# Designing a minibinder for V-type ATP synthase subunit E

The helices of this site mix hydrocarbon side chains with charged ones, so a binder must cover greasy surface without stranding nearby charges away from water. The target is V-type ATP synthase subunit E from Desulfuromonas, possibly a single domain of it. All structures and binding outcomes here are computed, not measured.

Target sequence: MEALRRQGEEKTRAVREQAEAEEQKARGEALERLDRLEAEFRERRGRALDEQSGALLGEAAAKMRRVRLEAEHALAERLWSLARDALPRLRGDGYPAAFAGLVGELHPLEWQTVRVNPADRDLAAGHFPGAEIGTDPGIVGGLEAVAPGGKVRVCSTWEKRLERAWDELLPGLFREIRRELEDDDAAAKS

Starting binder, 93 residues: SDFDFDFDLSDYDVYEVDDDDEDYEILDRVLVFVDGRYYTLMLVETDDGDFEVYLRRVRNPRLIRRIKRIYLRRFARAIFGPPFDFGGLDDDD

Computed backbone of the complex, before any changes:
């Protein structure tokens, strides 16, 4: 009687303990799956938000690039016109020294013909005593020079020097201007 | 004339903002000249997380003066060779 009851209680207890162990294992595995699923969803959501933000920035940047190209060309045209209109005003007290600097850039040839502004005839004669000095009112500043035989010709007029330098100066100029805009904003916020 | 700026910024859906607007961060800048006035064209991020292109007038006369000095100095070197004093071209607006 007692031995059979005891054996029955032990079997019931063993089945219950096994069921509880299987339940706890299943619950642990479910929690692990949920954790993995949550991590995957969080990562996928983060990637989607980053992609949307990148697309919006890309659209705005493309719009700005289109506007910038046209606006920079127009600003460059304005700067060109301002520089050319300013050239006559540069003929102040410092002009003889500027002219001498241009002469110093020439190869040491016996220049045959030199063309300058009519106001520069005497200045040019001082620098080129053996040359024929011609004048051209279209030359705002600087000089043109021709060597004997006409095979070597140098155009060092202000207008031509500005033309030759134009495309190389603009990118550095725009970068420096952008830095000034940035510095002005930083100062205003302080 | 060839000198006139006939580019119409309204075709690009560009918004003009005031100096005291504070609801954005500036990501990029460029100086532009439109209808006789200097502006800063800006790529911005708004408080709402949108990205826009704004236009803000440059009104600070000291800034315009510095910008003019920068370009005159660079062109003077190309035109005259070094060194040259540009004192007479550093004028007020």
């Amino acid at each position: 009687m007692e031995a059979l009851r005891r054996q029955g209680e032990e079997k019931t207890r063993a089945v219950r303990e096994q069921a509880e162990a299987e339940e706890q294992k299943a619950r642990g595995e479910a929690l692990e799956r949920l954790d993995r699923l949550e991590a995957e969803f969080r990562e996928r959501r983060g990637r989607a938000l980053d992609e949307q933000s990148g697309a919006l920035l890309g659209e705005a940047a493309a719009k700005m690039r289109r506007v910038r190209l046209e606006a920079e060309h127009a600003l460059a045209e304005r700067l060109w016109s301002l520089a050319r209109d300013a050239l006559p005003r540069l003929r102040g007290d410092g002009y003889p020294a500027a002219f001498a600097g241009l002469v110093g850039e020439l190869h040491p040839l016996e220049w045959q013909t030199v063309r300058v502004n009519p106001a520069d005839r005497d200045l040019a004669a001082g620098h080129f005593p053996g040359a024929e000095i011609g004048t051209d009112p279209g030359i705002v500043g600087g000089l043109e020079a021709v060597a004997p035989g006409g095979k070597v010709r140098v155009c060092s007029t202000w207008e031509k020097r500005l033309e030759r330098a134009w495309d190389e100066l603009l990118p550095g100029l725009f970068r420096e201007i952008r830095r000034e805009l940035e510095d002005d904003d930083a100062a205003a916020k302080s | 004339s060839d000198f006139d700026f006939d580019f119409d910024l309204s075709d690009y859906d560009v918004y003009e903002v005031d100096d005291d607007d504070e609801d954005y961060e500036i990501l990029d800048r460029v100086l532009v000249f439109v209808d006789g006035r200097y502006y800063t064209l800006m790529l911005v991020e708004t408080d709402d997380g949108d990205f826009e292109v704004y236009l803000r007038r440059v009104r600070n006369p000291r800034l315009i003066r510095r910008i003019k000095r920068i370009y005159l100095r660079r062109f003077a070197r190309a035109i005259f060779g070094p060194p040259f004093d540009f004192g007479g071209l550093d004028d007020d607006d």

The binder meets the target with three strands, a helix and several loops. Every swap is made in the binder, and each variant is built on, and compared with, the running best.

## The strands and the binder helix

Problem: What follows from changing leucine 27 to phenylalanine, arginine 56 to glutamate and leucine 89 to isoleucine?

Solution: Predicted binding is weaker. On the third strand, position 56 loses its salt bridge to target Asp185. Position 27 still only grazes target Leu57, while loop residue 89 moves from target Ala86 to Leu90. No swap can be singled out.

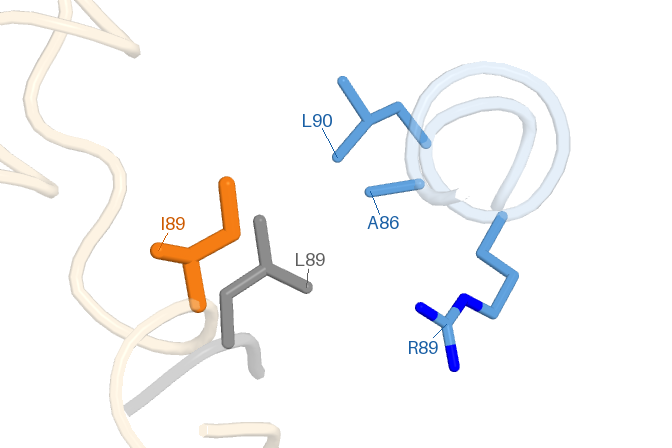
Leucine 89 to isoleucine beside target Ala86, Arg89 and Leu90, with the old side chain gray, the new one orange and the target blue. Only one of the repeated predictions is pictured each time, with dashes for its possible hydrogen bonds; the text follows the consensus of the predictions, so the two can differ.

Problem: How do aspartate 28 to glutamine and leucine 31 to methionine affect the first strand?

Solution: The pair is predicted to be neutral, and the starting design stays. Gln28 gives up a salt bridge to target Arg68, apparently at little cost. Met31, flexible and nonpolar, covers target Leu75, Ile177 and Leu181 as leucine did.

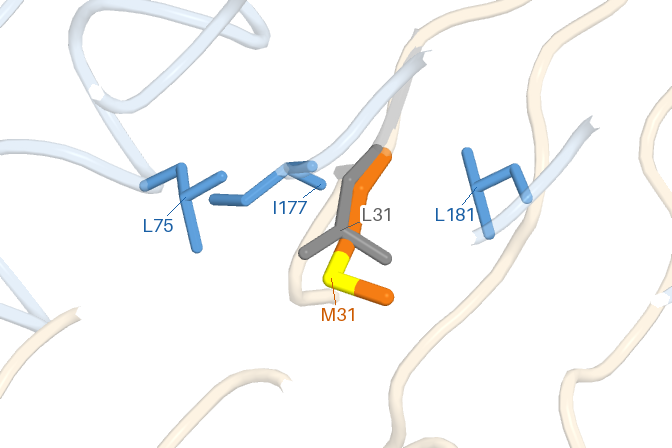
Leucine 31 to methionine, with target Leu75, Ile177 and Leu181.

Problem: What about isoleucine 67 to lysine and arginine 74 to phenylalanine in the helix, with phenylalanine 86 to tyrosine in a loop?

Solution: This variant underperforms in silico. Phe74 reaches target Trp166 and Leu170 but forfeits the salt bridge to Glu176. Lys67 brings a charge against nonpolar target Ile177, and Tyr86 lets go of target Leu90. Any of these could contribute.

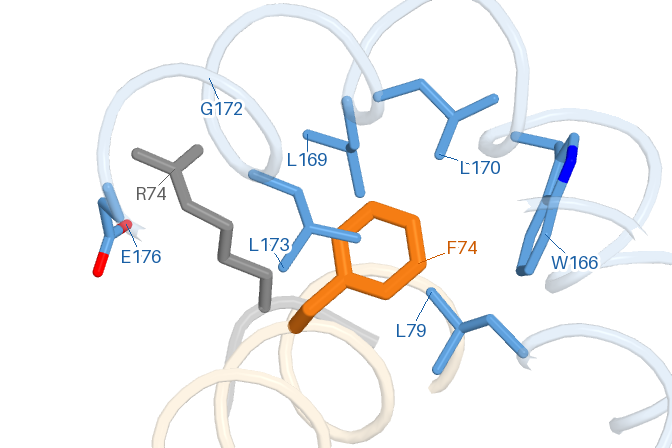
Arginine 74 to phenylalanine, with target Trp166, Leu169, Leu170, Leu173 and Glu176.

Problem: What comes of phenylalanine 3 to leucine, valine 30 to leucine and phenylalanine 75 to tyrosine?

Solution: Predicted binding is essentially unchanged. In the helix, Tyr75 hydrogen-bonds to the target backbone at Ala83 and Leu87 but leaves Trp166 and Leu169, perhaps an even trade. Leu30 loses target Met64, and position 3 sheds only faint contacts.

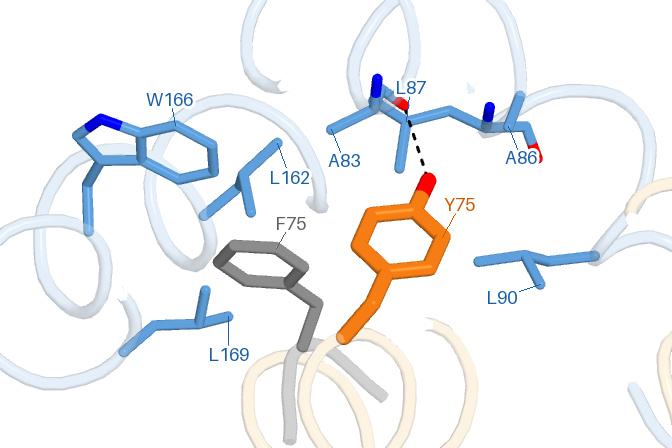
Phenylalanine 75 to tyrosine, with target Ala83, Leu87, Leu162, Trp166 and Leu169.

Problem: How does the binder respond to phenylalanine 5 to methionine, leucine 43 to lysine and leucine 63 to isoleucine?

Solution: The swaps are expected to reduce affinity. Lys43, on the second strand, still lies against target Ala60, Ala61 and Met64, which offer its charge no partner. Met5 barely reaches target Ala74, Ile63 loses target Glu180, and the hydrogen bond from binder Asn60 to target Asp184 disappears.

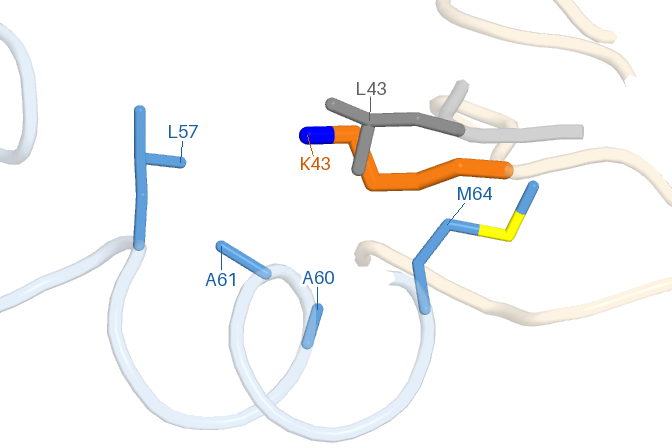
Leucine 43 to lysine, with target Leu57, Ala60, Ala61 and Met64.

Problem: What happens with valine 58 to isoleucine and phenylalanine 75 to leucine?

Solution: The result is a predicted gain, and both swaps enter the running best. Loop residue 58, previously out of steady contact, now brushes target Leu181, which binder Leu31 releases. Leu75 in the binder keeps target Ala83 and Leu162 but drops Trp166 and Leu169. These contacts do not explain the gain.

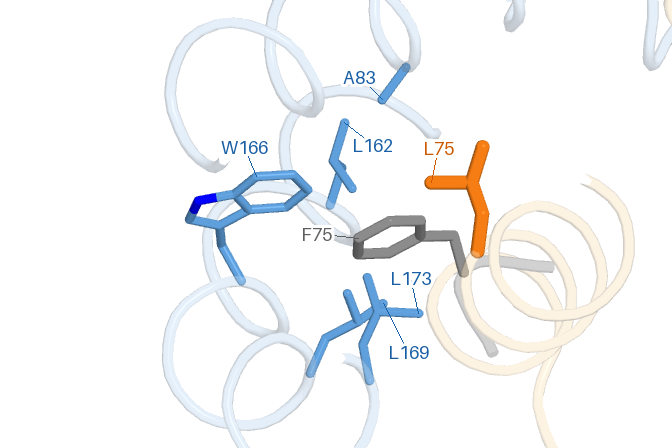
Phenylalanine 75 to leucine, with target Ala83, Leu162, Trp166 and Leu169.

## The sheet face and its neighbours

Problem: What is the effect of leucine 31 to valine, leucine 41 to valine and isoleucine 58 to leucine?

Solution: Predicted binding is much weaker. Val31 exchanges target Leu75 for Leu181, which Leu58 also contacts. Val41 retains target Met64 and Val67, while binder Asp13 loses a salt bridge to target Lys63. Shortening two strand side chains may loosen the packing, though the contacts change modestly for so large a loss.

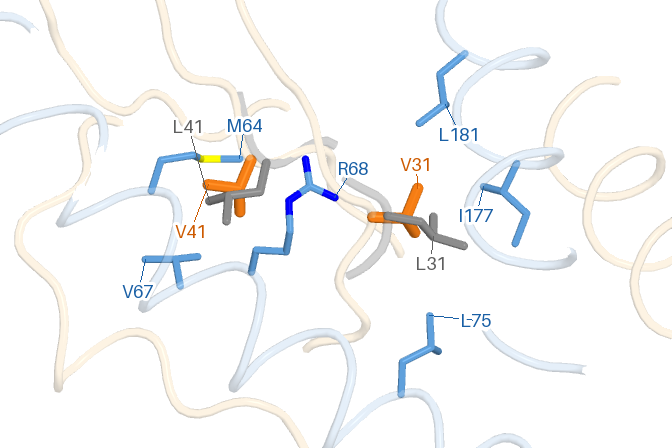
Leucines 31 and 41 to valine, with target Met64, Val67, Leu75, Ile177 and Leu181.

Problem: Where do phenylalanine 5 to isoleucine, leucine 41 to phenylalanine and aspartate 91 to alanine lead?

Solution: The variant performs about as well as the running best in silico. Phe41 holds target Val67 but loses Met64, which binder Val30 picks up, possibly compensating. Ile5 leaves target Ala74, and position 91 makes no steady contact either way.

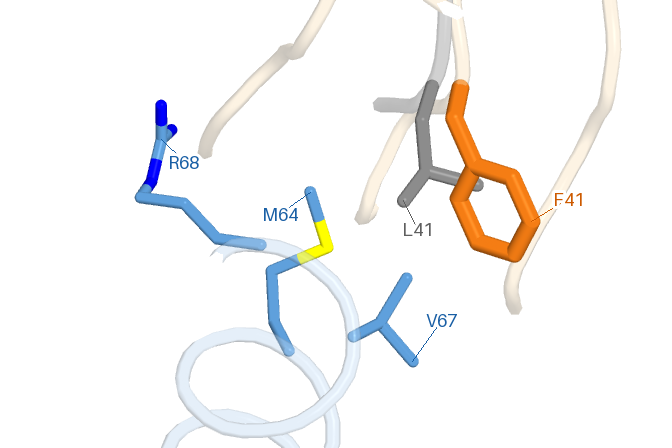
Leucine 41 to phenylalanine, with target Met64, Val67 and Arg68.

Problem: How do aspartate 28 to alanine, arginine 29 to leucine and phenylalanine 84 to isoleucine play out?

Solution: They are predicted to be deleterious. Position 28 loses salt bridges to target Arg68 and Arg178, and position 29 loses its bridge to target Asp185. The binder shifts, setting Ala28 on target Phe174 and Leu29 on Ile177, while position 84 stays out of contact. Since Gln28 was tolerated, Arg29, or the two charges together, may help fix the pose.

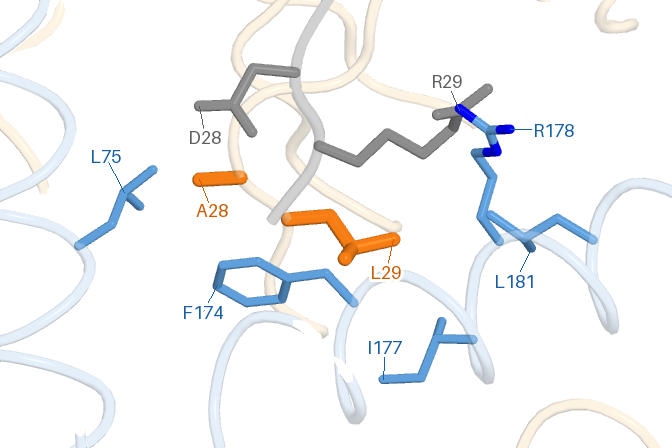
Arginine 29 to leucine and aspartate 28 to alanine, with the old binder laid onto the new pose near target Phe174, Ile177 and Arg178.

## The helix face and the flanking strands

Problem: What results from valine 53 to glutamate, tyrosine 71 to tryptophan and aspartate 91 to tyrosine?

Solution: No clear change in affinity is predicted. On the third strand, Glu53 leaves target Met64 and forms a salt bridge with Lys63 as binder Asp13 loses its own. Trp71 trades hydrogen bonds to the target backbone at Leu79 and Ala83 for packing on Leu82 and Ala83. Tyr91 just skims target Ala86.

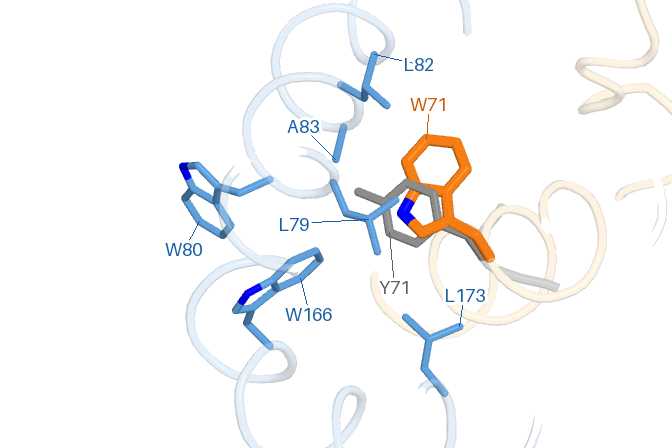
Tyrosine 71 to tryptophan, with target Leu79, Leu82, Ala83 and Leu173.

Problem: What do valine 30 to alanine, isoleucine 70 to leucine and tyrosine 71 to phenylalanine bring?

Solution: This variant outperforms the running best in silico and replaces it. Phe71 lacks tyrosine's hydrogen bonds but extends its packing from target Leu79 and Leu173 to Leu82, Ala83, Trp166 and Leu169. A plain ring plausibly suits this greasy patch, although its effect is not isolated. Leu70 keeps target Glu176 and Glu180, and Ala30 keeps Arg68 while losing Glu72.

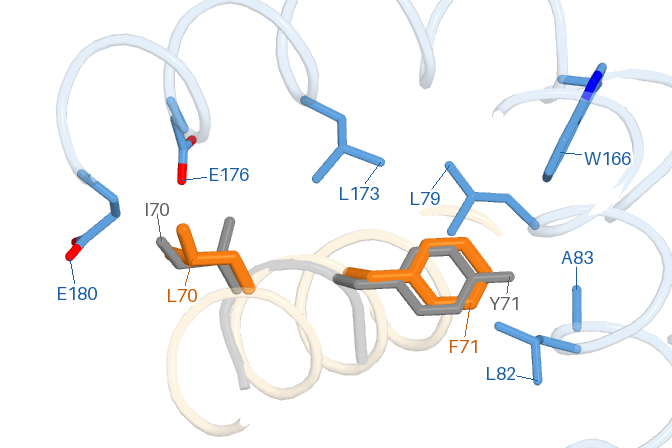
Tyrosine 71 to phenylalanine and isoleucine 70 to leucine, with target Leu79, Trp166, Leu173, Glu176 and Glu180.

Problem: How does the design fare with leucine 9 to methionine, phenylalanine 33 to arginine and arginine 74 to lysine?

Solution: The set is predicted to be neutral. Lys74 preserves the salt bridge to target Glu176 and the packing on Leu169 and Leu173, so either long cation seems to serve. Arg33 still rests on target Arg78 despite their like charges, and Met9 loses a faint touch on target Val67.

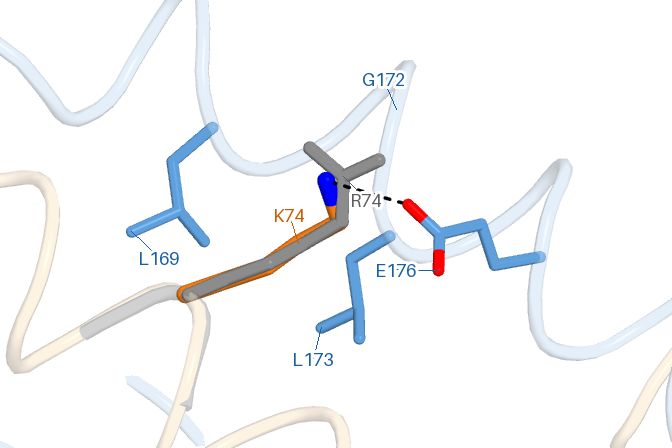
Arginine 74 to lysine, with target Leu169, Gly172, Leu173 and Glu176.

Problem: What follows from valine 14 to serine, leucine 43 to isoleucine and arginine 56 to glutamate?

Solution: Predicted binding holds about level. Ile43 keeps target Met64 but leaves Ala60 and Ala61, while binder Phe51 gains Ala60 and Met64. Ser14 no longer grazes target Val67. Glu56 again loses the bridge to target Asp185, suggesting that this bridge is dispensable, at least here.

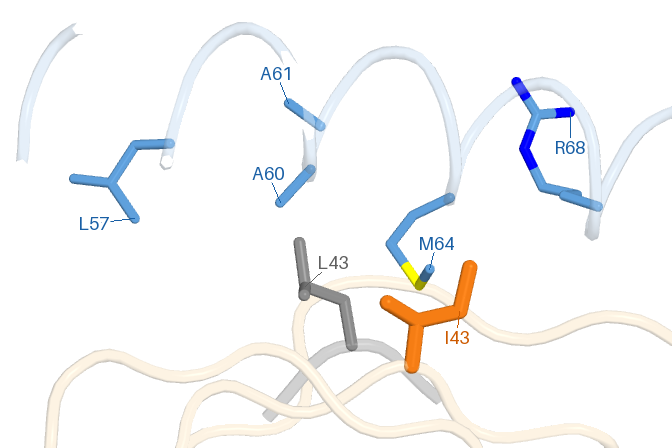
Leucine 43 to isoleucine, with target Ala60, Ala61 and Met64.

Problem: And if leucine 43 to isoleucine comes with leucine 63 to methionine and leucine 70 to histidine?

Solution: A large loss is predicted. Ile43 retreats to target Met64 as it did in the neutral variant, which points toward the helix swaps. Met63 adds target Leu181, whereas His70 hardly reaches target Glu176 and Glu180. Poorer packing at position 70 is a plausible cause.

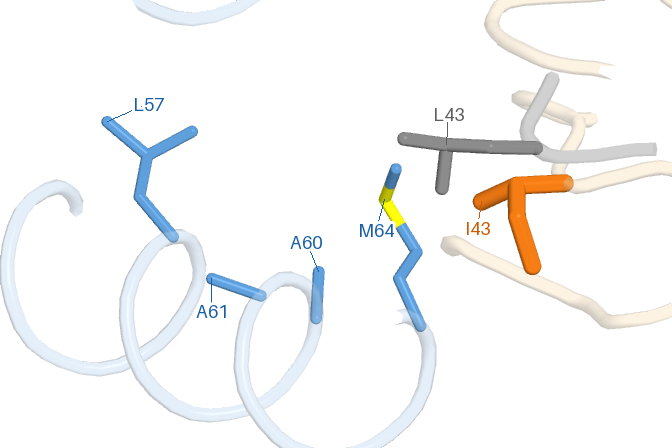
Leucine 43 to isoleucine, with target Leu57, Ala60, Ala61 and Met64.

## The loops and the helix

Problem: What is the outcome of aspartate 13 to glutamate, tyrosine 38 to isoleucine and leucine 70 to lysine?

Solution: These swaps are expected to reduce affinity sharply, even though Lys70 forms salt bridges with target Glu176 and Glu180. Glu13 keeps the backbone hydrogen bond to target Lys63, but Ile38 loses the hydrogen bond to target Arg78. Binder Asp28 and Leu31 also release target Arg68 and Leu75, respectively. Exposed salt bridges often repay little of the cost of shedding water, and may not offset these losses.

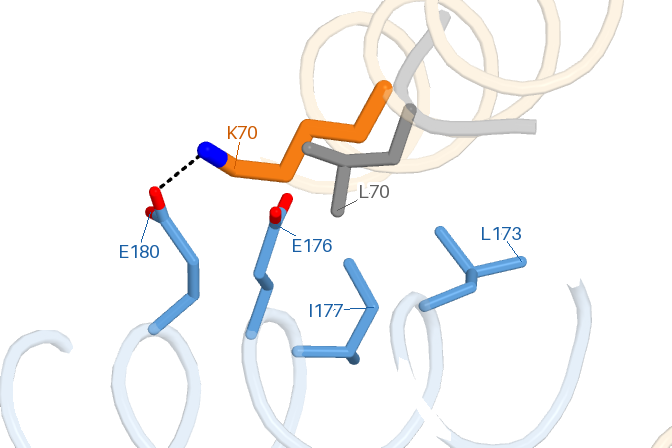
Leucine 70 to lysine, with target Leu173, Glu176, Ile177 and Glu180.

Problem: What comes of valine 14 to isoleucine, leucine 75 to phenylalanine and alanine 76 to histidine?

Solution: Predicted binding is stronger, and all three swaps are kept. Loop residue Ile14 settles onto target Val67, formerly just grazed. Phe75 adds target Leu87 and Leu90 to Ala83 and Leu162, and His76 lightly touches Leu90. Binder Ala78 gains a backbone hydrogen bond to target Arg161. Both directions of the swap at 75 have accompanied gains, so context or the companion swaps probably matter.

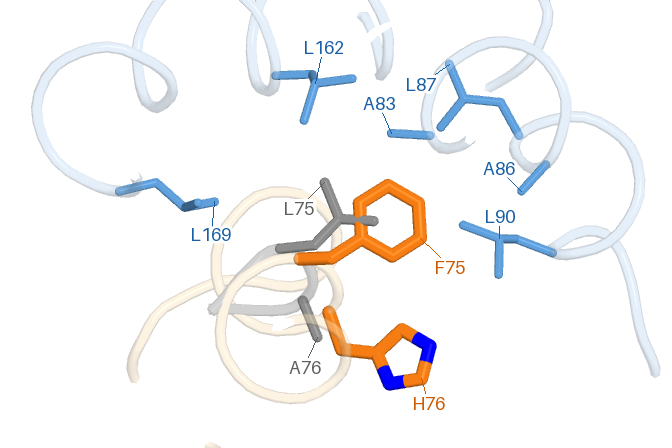
Leucine 75 to phenylalanine and alanine 76 to histidine, with target Ala83, Leu87, Leu90 and Leu162.

## The whole interface

That variant is the overall best, with a confidently modelled interface and much stronger predicted binding than the start. It carries Ile14, Ala30, Ile58, Leu70, Phe71 and His76, with the original Phe75 restored.

Final binder: SDFDFDFDLSDYDIYEVDDDDEDYEILDRALVFVDGRYYTLMLVETDDGDFEVYLRRIRNPRLIRRIKRLFLRRFHRAIFGPPFDFGGLDDDD

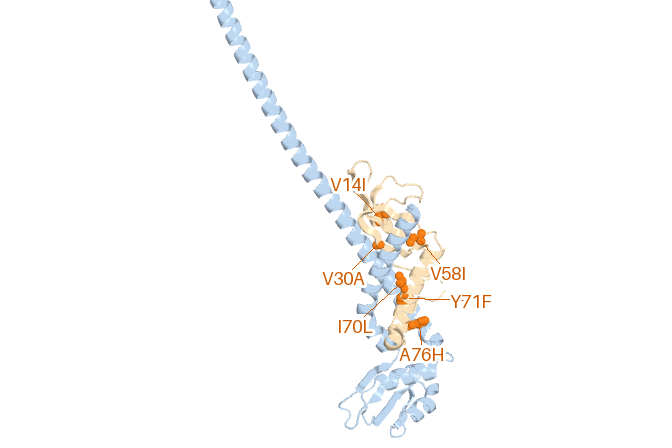
The final complex, with the target pale blue, the binder pale orange and side chains that differ from the start as orange spheres.

The predictions favor nonpolar coverage of two target regions, though grouped swaps leave each preference an inference. Around target Leu79, Trp166 and Leu173, they favor phenylalanine at binder position 71, with leucine or phenylalanine at 75 against target Ala83 and Leu162. Along target Ala60, Met64 and Val67, they favor sizeable hydrophobic side chains at binder positions 14, 41 and 43. Binder position 31 suits leucine or methionine against target Leu75 and Ile177.

Near the target's acidic stretch, the predictions favor leucine at binder positions 63 and 70, isoleucine at 67, arginine or lysine at 74 to pair with target Glu176, and Arg29 opposite target Asp185. Binder Tyr38 is also worth retaining. They argue against lysine at binder positions 43, 67 or 70, histidine at 70, shortening both 31 and 41 to valine, and removing the charges at 28 and 29 together.